# Mutations in a minibinder against ribosome hibernation promoting factor

The target is ribosome hibernation promoting factor from Planctomycetota.

Target sequence: MRIEVTGKHVELTDAIVEYARAKCEKLTRFYDGLMEIECVLDKAAHNEFTAEIVCDVVKHENFVVNARGPDVYACIDQAEDRMARRLRDFKEKLRDNRR

Starting minibinder sequence: PSLPVRVLFEFRETMKRDAEAKRAFYAAASEEQAASLRLFWRQMREYARDTGRPVETEEQMQEFFDSLPAEDQAEIERLAEFLREFLAELRAAQ

A model of the two together, with the target as the first chain:
């Protein structure tokens, strides 16, 4: 399973990349049908950061979540939390549809 | 719609519903091919967000493709050639 961390208008330090990768790796605990995770980090106007997490999963279109704020680490945390909720909800729906 | 758009649309639809096909794709694709596909999906998301135009039909995907610079179109055409061969081999194995 691939985890890719990409920076658009921001230079990624090793610390930021390792943090994002570790947070994204936790997502595999919510659904084992994950094929690929991409975390896209960007710096918007006025020193605002964005974090976008894209999960490519089996039997569904890609899940996409976004978070914004002045702290890139907080953006990663918020995006991961939002994605974890989406994956839990999806896994629960798959369980219900098997009935 | 153009051949690259038809191929990419078919690929997206196949991947949404066929888990074995999706696993086969990630086993077969190079890092470069996977990266090109990620970039294409990202550009499509940005287009839909920036224009307010969804990319749900082949015609809408053609509109998105037509909005891209020529060098990006050429990259997507190369990706589509790989995907067409992948889809053909997938069909032959079934």
């Amino acid at each position: 399973m691939r985890i890719e961390v990409t920076g658009k208008h921001v230079e990624l330090t090793d610390a930021i990349v390792e943090y994002a990768r570790a947070k994204c790796e936790k997502l595999t605990r919510f659904y084992d049908g994950l094929m690929e995770i991409e975390c896209v980090l960007d710096k918007a106007a006025h020193n605002e950061f964005t974090a976008e997490i894209v999960c490519d999963v089996v039997k569904h279109e890609n899940f996409v979540v976004n978070a914004r704020g002045p702290d890139v680490y907080a953006c990663i945390d918020q995006a991961e939390d939002r994605m974890a909720r989406r994956l839990r909800d999806f896994k629960e729906k798959l369980r219900d549809n098997r009935r | 719609p153009s051949l690259p758009v038809r191929v990419l649309f078919e690929f997206r639809e196949t991947m949404k519903r066929d888990a074995e096909a999706k696993r086969a794709f990630y086993a077969a694709a190079s890092e470069e091919q996977a990266a090109s596909l990620r970039l294409f999906w990202r550009q499509m998301r940005e287009y839909a967000r920036d224009t307010g135009r969804p990319v749900e039909t082949e015609e809408q995907m053609q509109e998105f493709f037509d909005s891209l610079p020529a060098e990006d179109q050429a990259e997507i055409e190369r990706l589509a050639e790989f995907l067409r061969e992948f889809l053909a081999e997938l069909r032959a194995a079934q």

Binding has not been measured, and all structures and outcomes described here are computed predictions.

## Round 1: lysine in place of Arg38, tryptophan in place of Glu46

With lysine in place of Arg38 and tryptophan in place of Glu46, both on the binder's third helix, recognition of the target is predicted to be far poorer. In the starting design, Arg38 lies against the target's Glu4, Glu36 and Glu38 and forms a salt bridge with Glu36, while Glu46 pairs with target Lys8. Lysine keeps the charge with less reach, and tryptophan cannot form a salt bridge. Either could be responsible, and the variant cannot be placed reliably on the target. The starting sequence remains the working design.

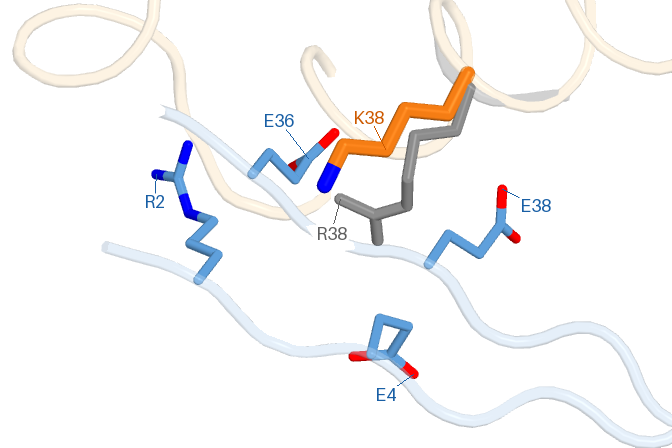
Lysine (orange) in place of Arg38 (gray), overlaid on the working design's pose, with target Arg2, Glu4, Glu36 and Glu38 in blue. These views use one predicted model apiece and draw its polar contacts as dashes; a bond that most other predictions lack is treated as absent in the text.

## Round 2: glycine in place of Tyr26, proline in place of Ala34

Predicted binding is much weaker with glycine in place of Tyr26 and proline in place of Ala34. Tyr26, on the second helix, rests against target Met35, Glu36 and Asp56 and hydrogen-bonds to both acids, whereas Ala34, on the third, only grazes target Arg2 and Glu36. No dependable complex emerges. Glycine removes the ring, and both new residues tend to destabilize helices, so the cause could lie in contacts or folding.

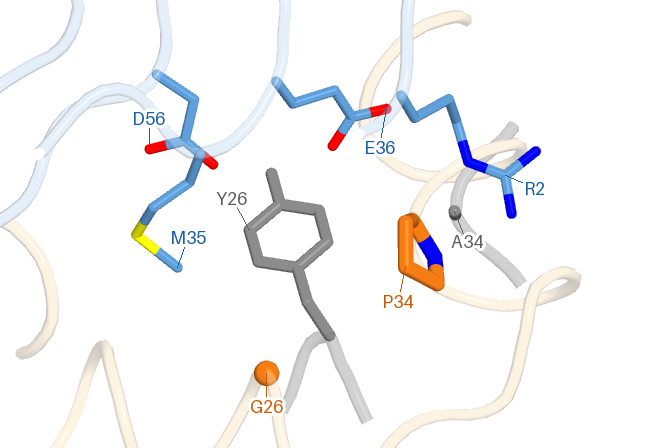
Glycine in place of Tyr26 and proline in place of Ala34, with target Arg2, Met35, Glu36 and Asp56.

## Round 3: leucine in place of Glu31

With leucine in place of Glu31, affinity is estimated to be close to that of the working design, which is retained. Glu31, early in the third helix, forms a salt bridge with target Arg2, a residue the leucine scarcely reaches. This ion pair apparently contributes little.

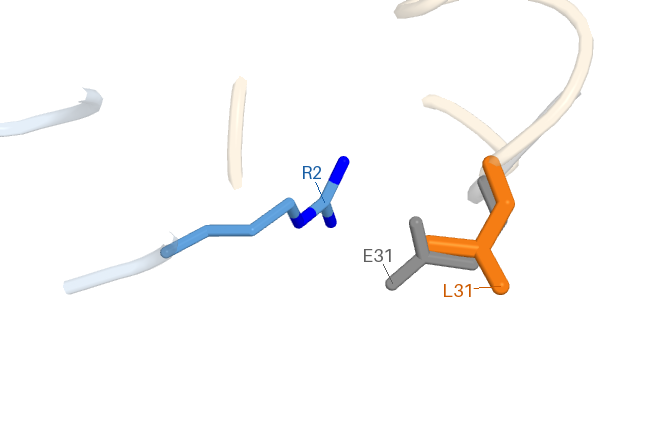
Leucine in place of Glu31, with target Arg2.

## Round 4: tryptophan in place of Arg45

In the variant with tryptophan in place of Arg45, modelled recognition is far poorer. Arg45, on the third helix, pairs with target Glu52 and leans on target Val64. The variant's position is uncertain, but a neutral ring cannot replace the salt bridge, which may explain the loss. The mutation is dropped.

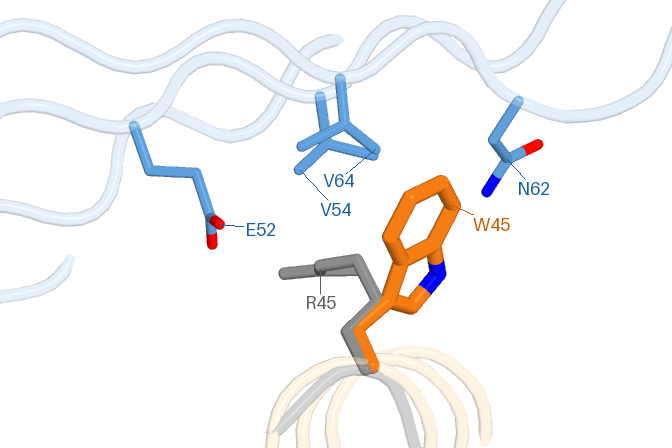
Tryptophan in place of Arg45, overlaid on the working design's pose, with target Glu52, Val54, Asn62 and Val64.

## Round 5: arginine in place of Trp41

Binding with arginine in place of Trp41 is predicted to be much stronger. From the third helix, the tryptophan merely brushes target Asn62, whereas arginine forms a salt bridge with target Asp56. That aspartate already engages the binder's Lys22 and Tyr26, so the gain plausibly comes from reinforcing an existing polar network. This variant becomes the working design.

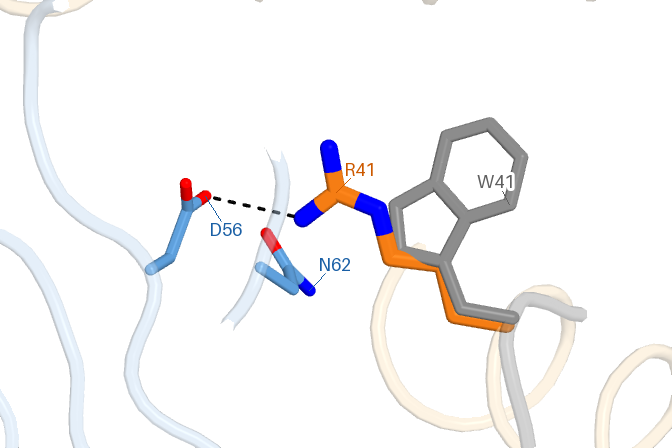
Arginine in place of Trp41, with target Asp56 and Asn62.

## Round 6: lysine in place of Ala29, serine in place of Arg41

With lysine in place of Ala29 and serine in place of Arg41, estimated affinity falls far below that of the working design. The loop residue Ala29 hardly meets target Arg2, but lysine brings a like charge close to it. Serine gives up the bridge to target Asp56 and finds no lasting partner.

Elsewhere, binder Lys22 loses its packing against target Asp56 and its hydrogen bond to the target's His60 backbone, and binder Arg23 leaves target Val58, although binder Tyr26 gains a hydrogen bond to target Glu36. The missing bridge is a likely cause, with repulsion possibly adding to it. Neither mutation is kept.

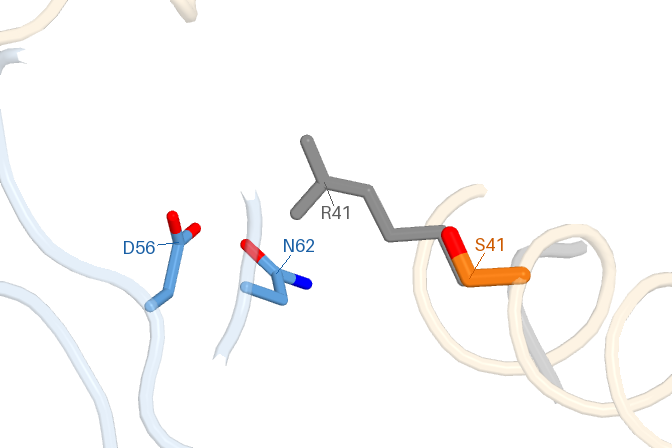
Serine in place of Arg41, with target Asp56 and Asn62.

## Round 7: glutamine in place of Glu31

In the variant with glutamine in place of Glu31, recognition is predicted to be essentially intact. The salt bridge with target Arg2 gives way to a glancing contact, and binder Arg38 no longer sits near that arginine. As with leucine, the bridge seems dispensable, but removing it brings no clear gain, so Glu31 stays.

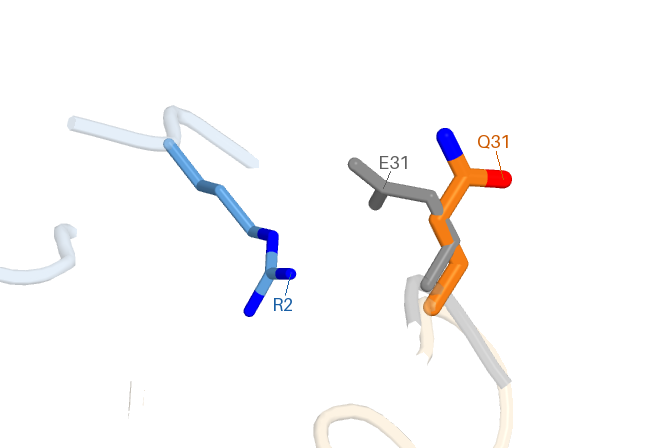
Glutamine in place of Glu31, with target Arg2.

## Round 8: aspartate in place of Tyr26

Computed binding is much weaker with aspartate in place of Tyr26. In the working design, the tyrosine covers target Met35, Glu36 and Asp56 and hydrogen-bonds to Asp56. The variant has no trustworthy bound arrangement, but a short carboxylate would be expected both to lose the packing and to repel these acids.

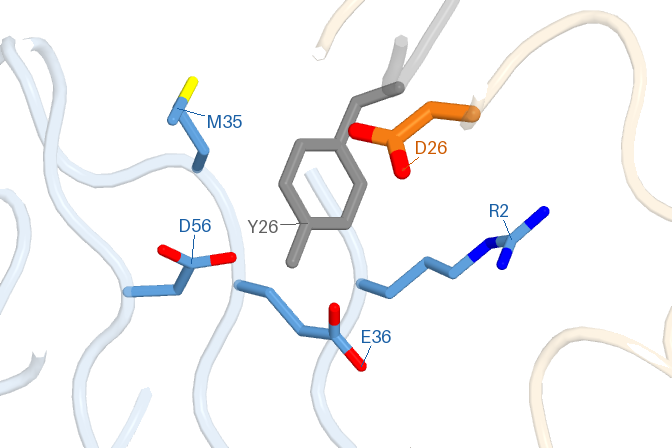
Aspartate in place of Tyr26, with target Arg2, Met35, Glu36 and Asp56.

## Round 9: methionine in place of Lys22, asparagine in place of Arg41

With methionine in place of Lys22 and asparagine in place of Arg41, affinity is estimated to be far lower than the working design's. Lys22, on the second helix, contacts target Met35 and Asp56 through Val58, forming a salt bridge with Asp56 and hydrogen bonds to the target backbone at Val57 and His60. The mutations remove the positive partners of Asp56, a plausible cause, though their effects cannot be separated and the new contacts are uncertain.

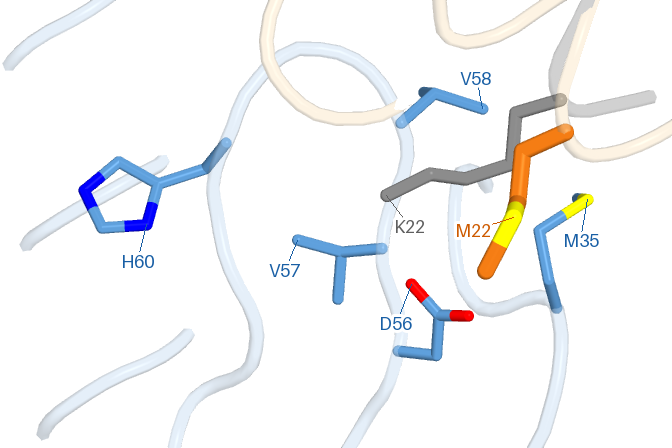
Methionine in place of Lys22, overlaid on the working design's pose, with target Met35, Asp56, Val57, Val58 and His60.

## Round 10: lysine in place of Tyr26, tryptophan in place of Arg42

With lysine in place of Tyr26 and tryptophan in place of Arg42, predicted recognition is much poorer. The variant lacks the ring over target Met35, Glu36 and Asp56, and adds bulk on the third helix where Arg42 lies against target Val40. It is not convincingly docked, and the tryptophan's own effect is unknown.

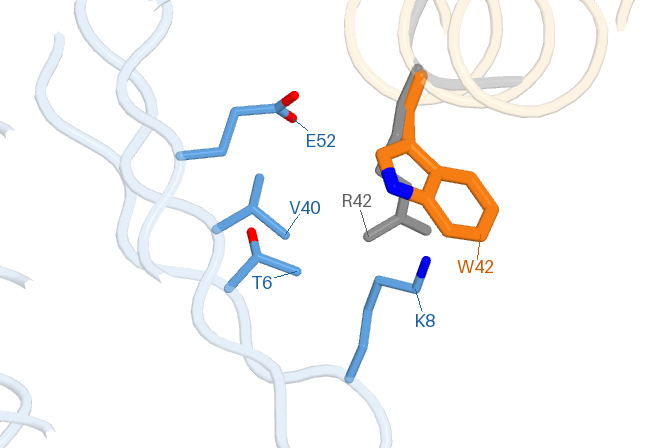
Tryptophan in place of Arg42, overlaid on the working design's pose, with target Thr6, Lys8, Val40 and Glu52.

## Round 11: lysine in place of Tyr26

Binding with only lysine in place of Tyr26 is predicted to be far weaker, again without a reliable complex. This mutation could therefore account for the previous result by itself. A positive charge might seem suited to target Glu36 and Asp56, but a flexible chain apparently cannot replace the tyrosine's flat ring and precisely held hydroxyl.

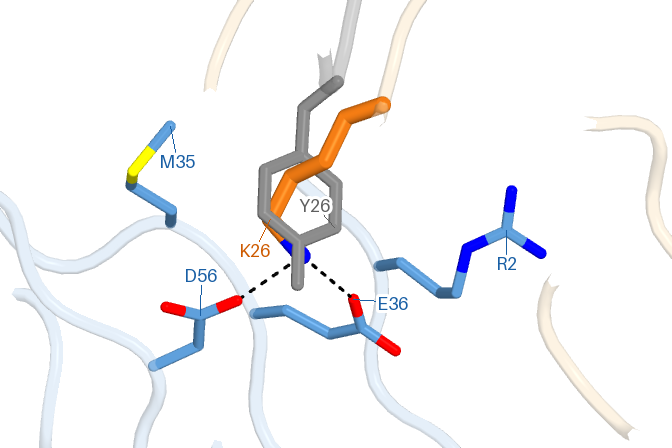
Lysine in place of Tyr26, with target Arg2, Met35, Glu36 and Asp56.

## Round 12: isoleucine in place of Ala19, tryptophan in place of Tyr26

With isoleucine in place of Ala19 and tryptophan in place of Tyr26, estimated affinity is much lower than the working design's. Both mutations enlarge second-helix residues already touching the target, Ala19 at Val58 and Tyr26 at Met35, Glu36 and Asp56. Crowding is possible, but the variant's placement is too doubtful to show it.

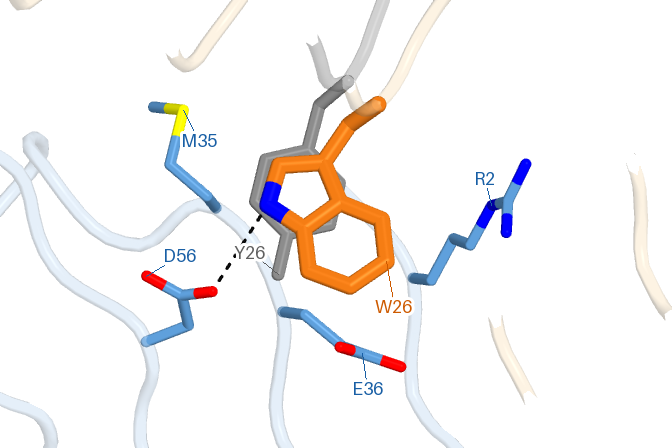
Tryptophan in place of Tyr26, with target Arg2, Met35, Glu36 and Asp56.

## Round 13: aspartate in place of Arg38, leucine in place of Arg45

With aspartate in place of Arg38 and leucine in place of Arg45, modelled recognition is far poorer. No clear binding mode is found. Aspartate would face target Glu4, Glu36 and Glu38 with a like charge, while leucine might still touch target Val64 but cannot pair with Glu52. Both mutations probably erode charge complementarity, and neither is adopted.

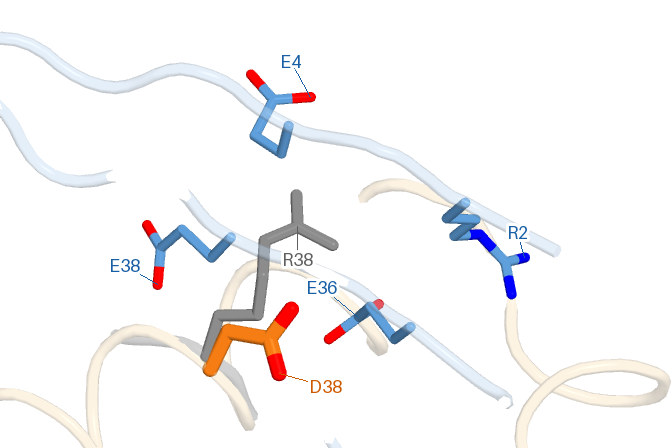
Aspartate in place of Arg38, overlaid on the working design's pose, with target Arg2, Glu4, Glu36 and Glu38.

## Round 14: tryptophan in place of Tyr26

Predicted binding is much weaker with tryptophan in place of Tyr26 as the sole mutation. Like tyrosine, it lies against target Met35, Glu36 and Asp56 and hydrogen-bonds to Asp56. The only other difference is that binder Arg38 is no longer near target Arg2, so the contacts do not explain the loss. Tyr26 stays.

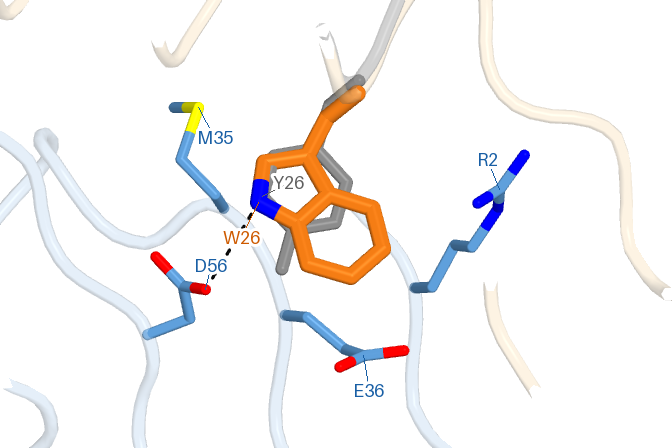
Tryptophan in place of Tyr26, with target Arg2, Met35, Glu36 and Asp56.

## Round 15: glutamine in place of Arg38

With glutamine in place of Arg38, affinity is estimated to be far below that of the working design. Glutamine still touches target Glu4, Glu36 and Glu38 but lacks the salt bridge to Glu36. New bridges from binder Arg42 and Arg45 to target Glu38 do not compensate, which suggests that this acidic cluster needs a positive charge at binder position 38 itself.

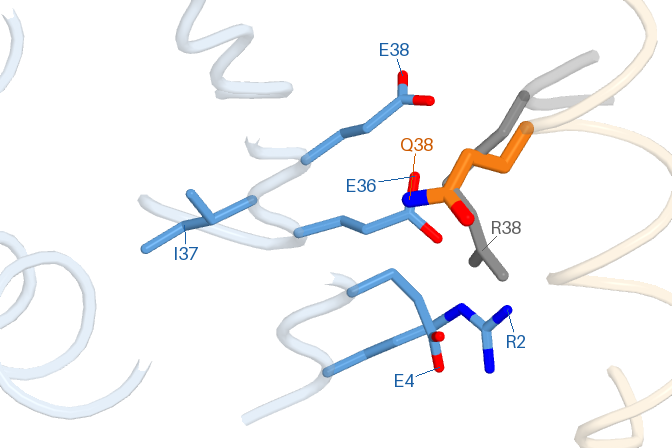
Glutamine in place of Arg38, with target Arg2, Glu4, Glu36, Ile37 and Glu38.

## Round 16: leucine in place of Tyr26

In the variant with leucine in place of Tyr26, recognition is predicted to be much poorer, and the bound geometry is unresolved. Leucine could suit target Met35, but it has no flat ring and no hydroxyl for target Asp56. Hydrophobicity alone appears insufficient here.

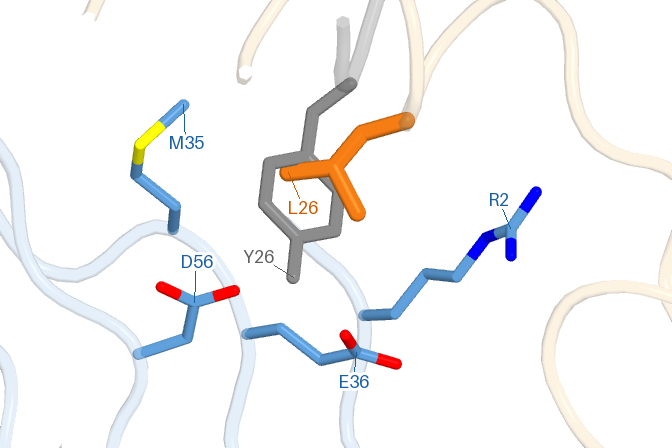
Leucine in place of Tyr26, with target Arg2, Met35, Glu36 and Asp56.

## Round 17: tryptophan in place of Ala34

Binding with tryptophan in place of Ala34 is computed to be far weaker. In the working design alanine rests against target Arg2, and tryptophan extends that contact to Glu36. However, binder Arg38 stops packing against target Glu36, binder Arg23 leaves target Val58, and binder Lys22 loses its hydrogen bond to the target's His60 backbone. The large ring seems to displace more useful contacts than it makes.

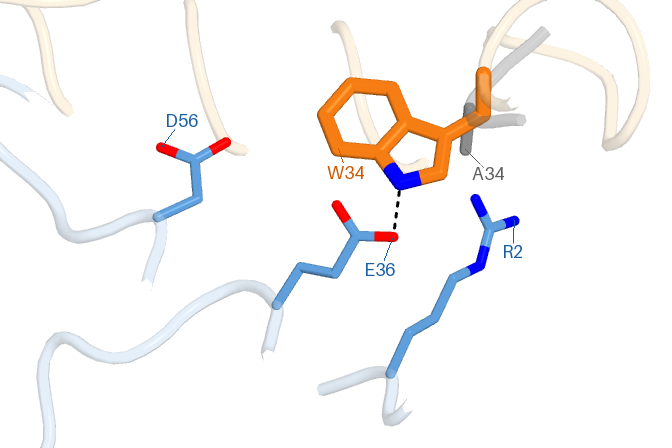
Tryptophan in place of Ala34, with target Arg2, Glu36 and Asp56.

## Round 18: aspartate in place of Arg45

With aspartate in place of Arg45, estimated affinity is much lower than that of the working design, which is unchanged since round 5. The variant cannot be positioned with confidence. Aspartate would turn attraction to target Glu52 into repulsion and offer less surface to target Val64. Together with round 4, this points to a need for a long, positive side chain.

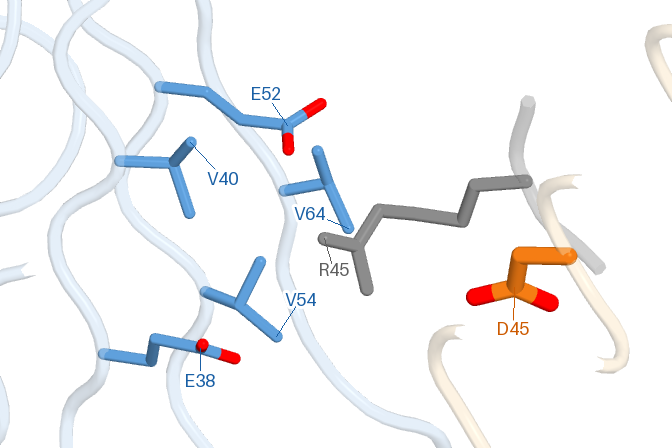
Aspartate in place of Arg45, overlaid on the working design's pose, with target Glu38, Val40, Glu52, Val54 and Val64.

## Round 19: leucine in place of Lys16, arginine in place of Ala34

With leucine in place of Lys16 and arginine in place of Ala34, recognition is predicted to be better. On the first helix, Lys16 touches target Glu61, whereas leucine lies against both His60 and Glu61. Arg34 preserves the contact with target Arg2, despite their like charges, and adds a salt bridge to target Glu36.

Binder Arg38 and Arg42 also gain bridges to target Glu38, and Arg38 is no longer close to target Arg2, although binder Glu31 now approaches the similarly charged target Glu4. The benefit could come from the added packing, the wider charge network or both, as neither mutation is tested alone. Both are carried forward.

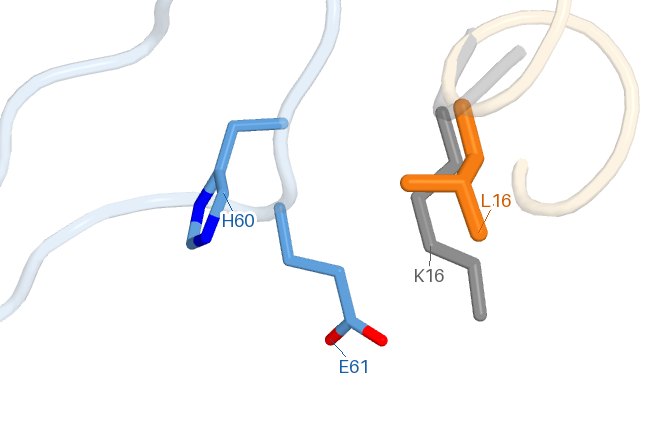
Leucine in place of Lys16, with target His60 and Glu61.

## The resulting design

The best design overall carries leucine in place of Lys16, arginine in place of Ala34 and arginine in place of Trp41. It is predicted to bind far more strongly than the starting design, and its interface is modelled with confidence.

Final sequence: PSLPVRVLFEFRETMLRDAEAKRAFYAAASEEQRASLRLFRRQMREYARDTGRPVETEEQMQEFFDSLPAEDQAEIERLAEFLREFLAELRAAQ

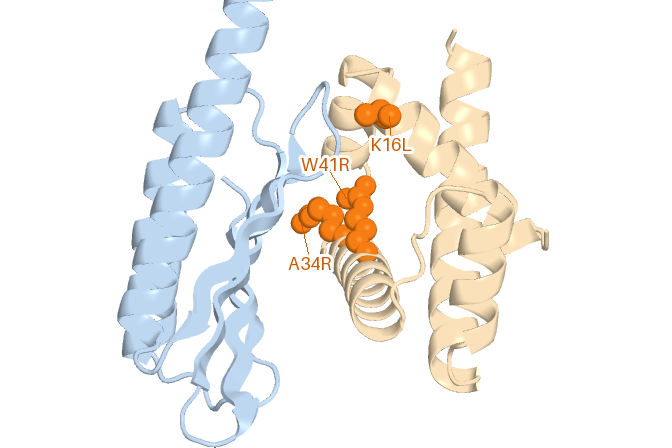
The whole final complex, with the target pale blue, the binder pale orange and the side chains that differ from the start as orange spheres.

## What the predictions favor

The predictions favor a binder that meets this target's acidic strands with a row of arginines along one helix. Binder Arg34 pairs with target Glu36, Arg38 with Glu36 and Glu38, Arg41 with Asp56, Arg42 with Glu38, and Arg45 with Glu52. Single mutations support arginine at positions 38, 41 and 45, while the case for 34 and 42 rests on contacts and paired mutations.

On the second helix, they favor tyrosine at position 26, with its ring against target Met35 and Glu36 and a hydrogen bond to Asp56. Aspartate, lysine, leucine and even tryptophan all fall far short. Binder Lys22, which engages target Asp56 and the nearby backbone, and the small Ala19 beside target Val58 also appear worth keeping, though neither is varied alone. Leucine at binder position 16 is compatible with better predicted binding, and position 31 accepts glutamate, glutamine or leucine.

The changes to avoid, according to the predictions, are replacing Tyr26, putting neutral or acidic residues at binder positions 38, 41 or 45, and placing a bulky aromatic ring at position 34.